Client: The target is the flagellar basal body rod protein FlgB from a Bacillota bacterium: MLGDNTLTILSKALDALSLRHEVIADNIANVNTPGFKAKYVRFEDELKAAASRGDLAAFRPVIEEDQLAVRADGNSVDIDLENARLAETSITYSAISQLVSSRFSLLKYVISEGRR

The starting binder is a nanobody: EVQLVESGGGLVQPGGSLRLSCAASGFSVSDYIMAWFRQAPGKEREGVSGINQRRNILYYADSVKGRFTISSDNAKNTVYLQMNSLRPEDTAVYYCARLSPSARYSILASDAEYWGKGTLVTVSS

Folding the sequences together gives this model.
Amino acid sequence: MLGDNTLTILSKALDALSLRHEVIADNIANVNTPGFKAKYVRFEDELKAAASRGDLAAFRPVIEEDQLAVRADGNSVDIDLENARLAETSITYSAISQLVSSRFSLLKYVISEGRR
Amino acid sequence: EVQLVESGGGLVQPGGSLRLSCAASGFSVSDYIMAWFRQAPGKEREGVSGINQRRNILYYADSVKGRFTISSDNAKNTVYLQMNSLRPEDTAVYYCARLSPSARYSILASDAEYWGKGTLVTVSS
């Protein structure tokens, strides 16, 4: 089917966004933990590269430490930034989820029209 | 018996590259979080990079992102660290470790259950 790579790309994006949500929530839960370093999940460029190579099986989301200012207790969590990232992540997840649903519905329609 | 054997360390000029290998036995590297740590003279061991194949996640410390790449070859039961654009501050003994299943989103020495003996990397002109 012509849409298989597209659905695979969108599915991997949803998985990576779910991980990003987990990591942001972990940062927020540790806003008051001395020494804690905030982390962030990057995946968009890596997913584009994997898609361009035709090698989506090799795609891996990446957890990195944020290069943020460190407070006196060694904690680097910026709660306003984390909340903004959480909202952005949730909005993006919803948008991609709708694209997956729409793409899947179109595929079902095409398959149904191909029956006799 | 769990064993981790590092190799590939050596002397290299700044800007150069090295590839470290961690050959594992007694378990499958695909089943555990595998990580690289390093310890410079007079400093604590710090997490450098990690791979969680069960969750399909990679980790990089800020100091090495964009320069180091972690990978694995499950047929050889080996984890690799490709180190590019090396700097004098990368000079350290590098250790391979297998982390506890309870490890979270950080690569912490306190989560390591097994350690290799280390391989020395020296970046100097």

How does it sit?

Consultant: All structures and binding outcomes here are predicted by modelling, not measured. With each chain numbered sequentially, the binder's Leu58 and Tyr60 make backbone hydrogen bonds along the target's Pro61–Ile63 stretch, at a strand edge. CDR3's Tyr105 rests on a target helix, where the binder's Arg55 and Arg104 form salt bridges with Glu22 and Asp26, respectively.

Client: CDR2's Leu58 lies against the target's Arg60 and Val62. Does L58F render the binder less effective?

Consultant: Yes, far less effective in the prediction. No reliable binding position emerges; the rigid ring may disturb the backbone pairing.

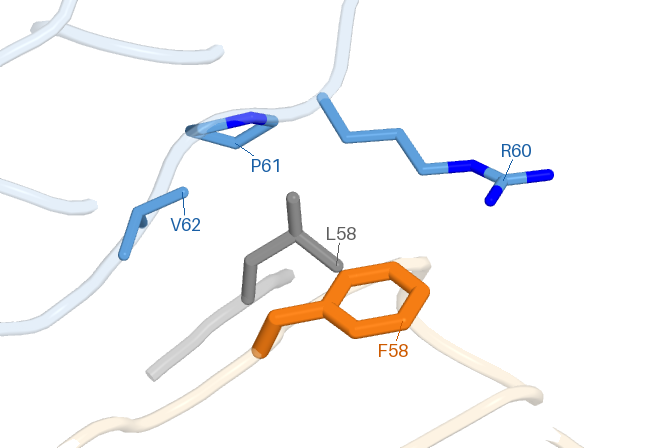
L58F beside the target's Arg60, Pro61 and Val62, with the old side chain gray, the new orange and the target blue. Here and below, any dashes link polar atoms that lie close in one sampled model; a bond that most other predictions lack is treated as absent in the text.

Client: I was wondering whether L58I, at that same position, makes a weaker binder.

Consultant: Yes, it is predicted to be weaker. Isoleucine keeps the backbone bonds but loses the target's Val62, perhaps because it branches nearer the backbone.

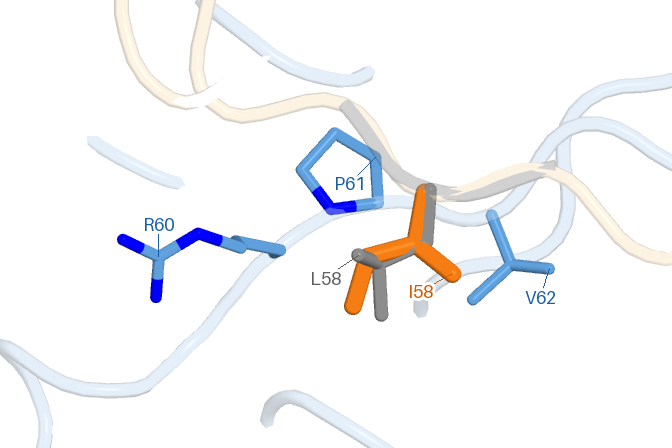
L58I beside the target's Arg60, Pro61 and Val62.

Client: The binder's Asn52 has no lasting contact, Ile57 touches the target's Leu19 and Ile63, and Tyr59 and Tyr105 hydrogen-bond to its Glu65 and Glu22, respectively. Tell me if combining N52I, I57A, Y59F and Y105F compromises binding.

Consultant: It doesn't; it strengthens predicted binding, and this mutant becomes the running best. Phe59 meets the target's Lys39, Ile63 and Glu65, and Phe105 covers its Leu19, Glu22, Val23 and Ile63. Ile52 and Ala57 only graze the target. The hydroxyls seem dispensable on this partly hydrophobic surface, though no single mutation can take the credit.

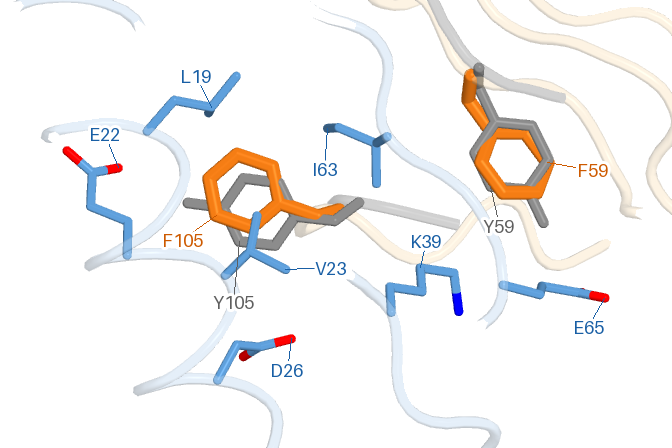
Y105F and Y59F with the target's Leu19, Glu22, Val23, Lys39, Ile63 and Glu65.

Client: Leu58's side chain now leans just on the target's Arg60. Does L58Y leave the target bound more firmly than the running best does?

Consultant: No, less firmly, as modelled. Tyrosine keeps leucine's contacts, so these don't explain the decline.

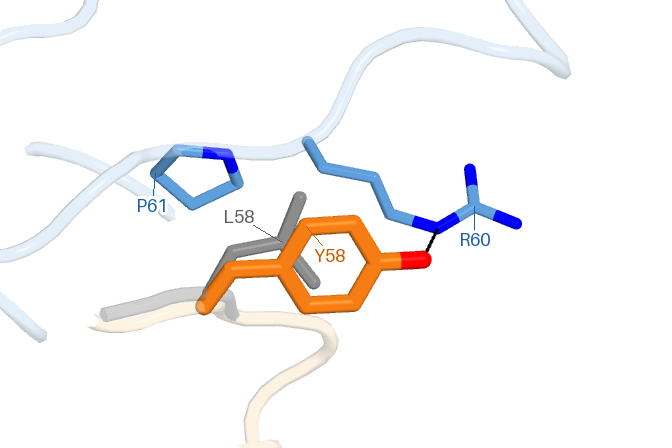
L58Y beside the target's Arg60 and Pro61.

Client: Ala57 brushes the target's Leu19, Pro61 and Ile63, while Phe105 covers its helix. Do A57F and F105R make the binder less effective?

Consultant: Yes, much less, computationally, with no dependable placement. Added bulk at 57 or charge against the target's Leu19 and Val23 could be responsible.

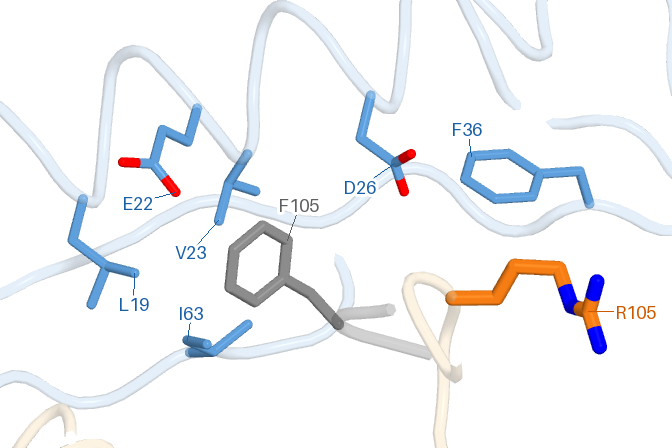
F105R, overlaid on the earlier pose, near the target's Leu19, Glu22, Val23 and Ile63.

Client: Arg55 and Arg104 hold their salt bridges, Phe59 sits on the target's Ile63, and Ser106 skims its Phe36 and Lys39. Might R55N, F59Y, R104Y and S106Y give a weaker binder?

Consultant: Yes, predicted binding is far weaker, and the arrangement is uncertain. Removing both salt bridges while adding large rings may be too disruptive.

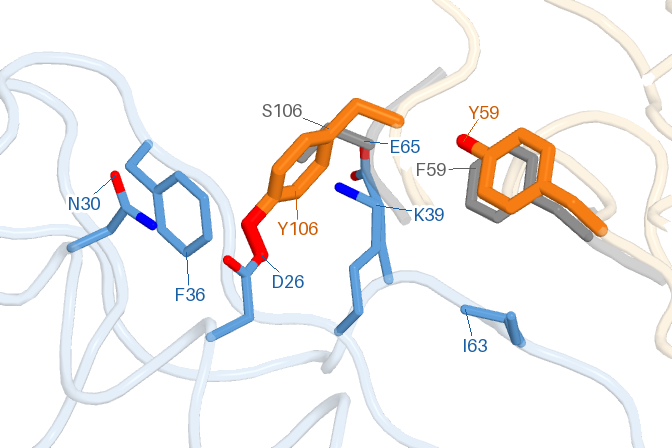
F59Y and S106Y near the target's Asp26, Phe36, Lys39, Ile63 and Glu65.

Client: Asn56 hydrogen-bonds to the target's Phe59 backbone and Arg60, while the binder's Leu58, Phe59 and Phe105 lie along the strand edge and helix. Tell me if N56Y, L58V, F59S and F105L compromise binding.

Consultant: Yes, predicted binding is badly compromised, and the model finds no convincing fit. Shrinking three packing residues probably leaves too little hydrophobic contact.

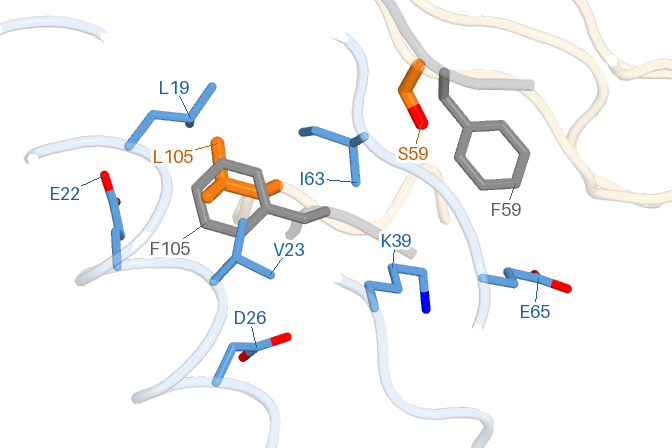
F105L and F59S near the target's Leu19, Val23, Lys39, Ile63 and Glu65.

Client: Those three packing residues remain, as does Ser106 by the target's Lys39. I'm curious whether L58W, F59Y, F105K and S106E hold the target more firmly.

Consultant: No, far less firmly in the model, with no trustworthy complex. Tryptophan may crowd the strand edge, and lysine is a poor substitute for a hydrophobic ring.

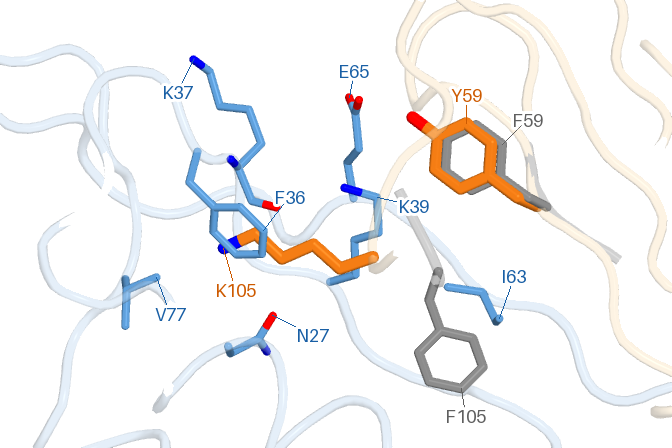
F105K and F59Y, overlaid on the earlier pose, near the target's Phe36, Lys39, Ile63 and Glu65.

Client: CDR1's Ile33 has no regular target contact, and Asn56 still bonds to the target's Phe59 and Arg60. Do I33T and N56H render the binder less effective?

Consultant: No, more effective by prediction, making this mutant the running best. Thr33 stays clear of the target, His56 only brushes its Phe59, Arg60 and Pro61, and the binder's Phe105 reaches the target's Asp26. Asparagine's hydrogen bonds appear unnecessary, but the contacts don't clearly explain the gain.

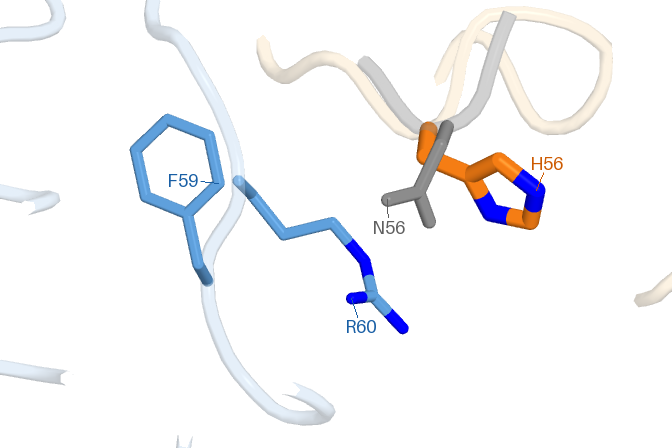
N56H beside the target's Phe59 and Arg60.

Client: Ile52 grazes the target's Ile63, both binder rings, Phe59 and Phe105, rest on it, and Arg104 pairs with its Asp26. I wonder whether I52W, F59W, R104K and F105D weaken the binder.

Consultant: Yes, greatly, in the prediction, which settles on no clear pose. Aspartate beside the target's acidic Glu22 and Asp26 is a plausible cause, as is tryptophan's bulk.

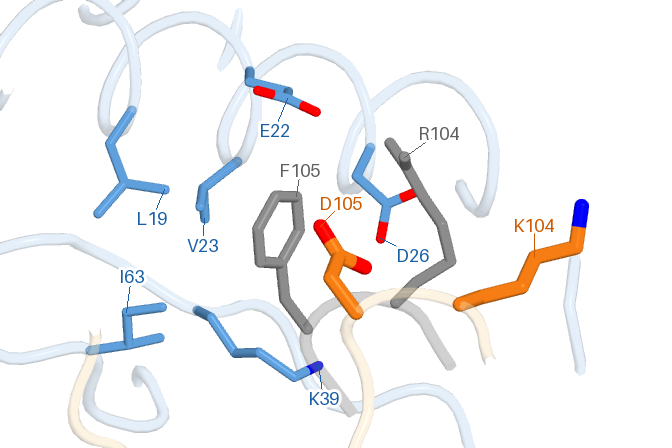
F105D and R104K, overlaid on the earlier pose, near the target's Leu19, Glu22, Val23 and Asp26.

Client: Leu58 and both rings keep their contacts, and Ser106 now hydrogen-bonds to the target's Lys39. Tell me if L58I, F59N, F105H and S106G compromise binding.

Consultant: Yes, severely, as computed, leaving the binder's position in doubt. L58I was already unfavorable alone, and polar replacements for the rings probably suit the target's Ile63 poorly.

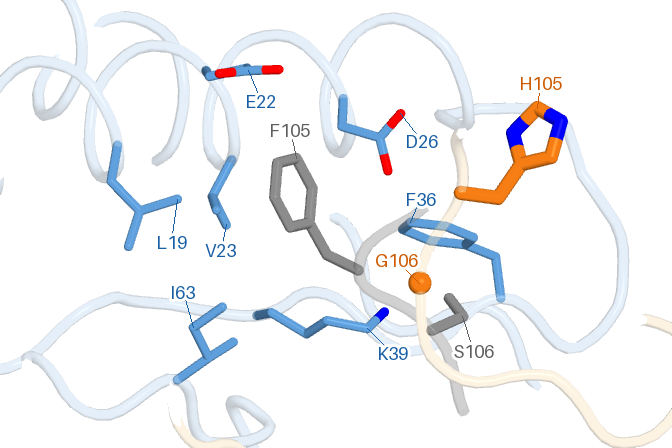
F105H and S106G, overlaid on the earlier pose, near the target's Leu19, Val23, Lys39 and Ile63.

Client: Arg55 touches the target's Leu19 and Glu22, while Ala57 and both rings meet its Ile63. Do R55G, A57V, F59L and F105I leave the target bound more firmly?

Consultant: No, modelled binding is much looser, with no credible docking. Hydrophobicity alone may not replace flat rings, though the mutations at 55 and 57 could also contribute.

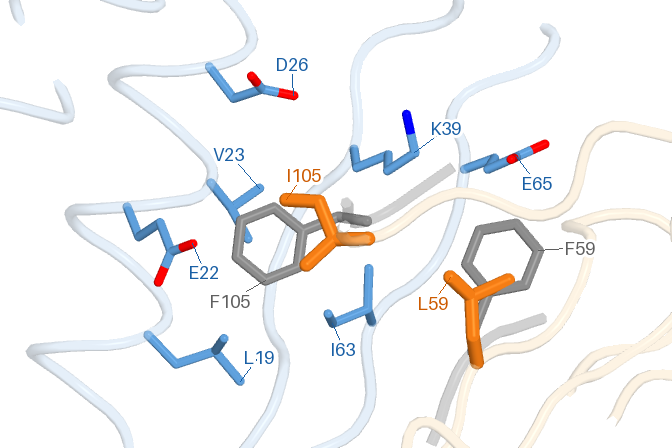
F105I and F59L near the target's Leu19, Val23, Lys39, Ile63 and Glu65.

Client: Arg55 still lies on the target's Leu19 and pairs with its Glu22. Does R55E render the binder less effective?

Consultant: No, it is predicted to be more effective, and becomes the running best. Glu55 keeps the Leu19 contact despite the like charge nearby. The binder's Arg104 switches from the target's Asp26 to Glu22, and Ser106 loses its hydrogen bond. Meanwhile, the binder's Ala57 and Leu58 settle onto the target's Pro61 and Val62, and Tyr60 gains a backbone bond with its Glu65. That closer strand pairing may outweigh the repulsion.

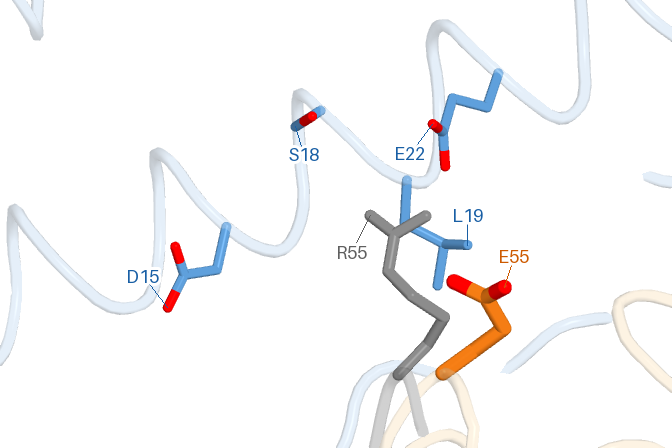
R55E near the target's Asp15, Ser18, Leu19 and Glu22.

Client: Ala57 now nestles against the target's Pro61 and Ile63, and the binder's Phe59 against its Ile63 and Glu65. Might A57Q and F59V make a weaker binder?

Consultant: Yes, far weaker by prediction, and no pose is reliable. Glutamine may be too long for that spot, or valine too small to replace the ring.

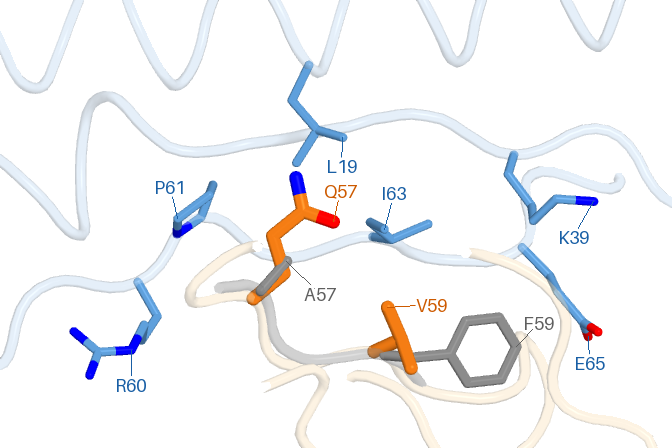
F59V and A57Q, overlaid on the earlier pose, near the target's Pro61, Ile63 and Glu65.

Client: Arg104 pairs with the target's Glu22. Tell me if R104L compromises binding.

Consultant: Yes, predicted binding falls sharply. Leucine merely skims the target's Asp26, and Tyr60's added backbone bond disappears. Arginine's charge probably anchors this acidic helix face and offsets the binder's Glu55.

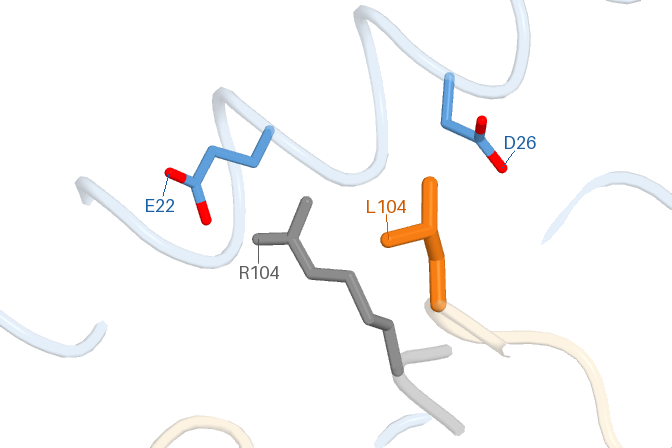
R104L beside the target's Glu22 and Asp26.

Client: Which design comes out best overall?

Consultant: The mutant carrying I33T, N52I, R55E, N56H, I57A, Y59F and Y105F. It has a confidently modelled interface and far better predicted binding than the start.

Its sequence is: EVQLVESGGGLVQPGGSLRLSCAASGFSVSDYTMAWFRQAPGKEREGVSGIIQREHALFYADSVKGRFTISSDNAKNTVYLQMNSLRPEDTAVYYCARLSPSARFSILASDAEYWGKGTLVTVSS

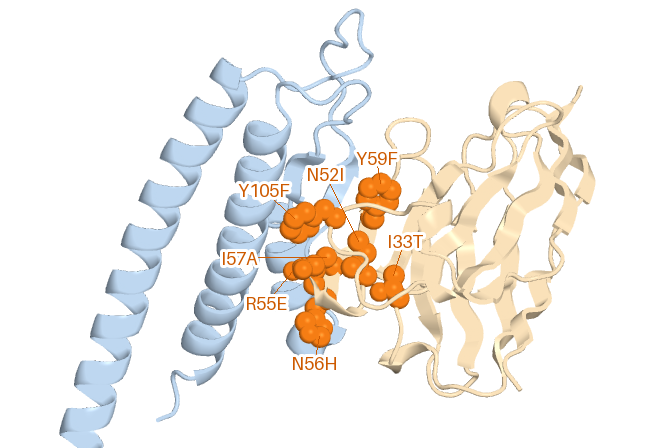
The final complex, with the target pale blue, the binder pale orange and the changed side chains as orange spheres.

Client: So what does this target want?

Consultant: The predictions favor backbone pairing with the target's Pro61–Glu65 stretch through binder positions 58 and 60, with leucine at 58. They favor phenylalanine at 59 over the target's Ile63, phenylalanine at 105 over its Leu19 and Val23, and arginine at 104 facing its acidic helix. Glutamate beats arginine at 55 in this setting, and small alanine fits at 57.

They disfavor aromatics or isoleucine at 58 and leucine at 104. Charged, small or non-aromatic replacements for the rings at 59 and 105 also look risky, though that evidence comes only from combined mutations.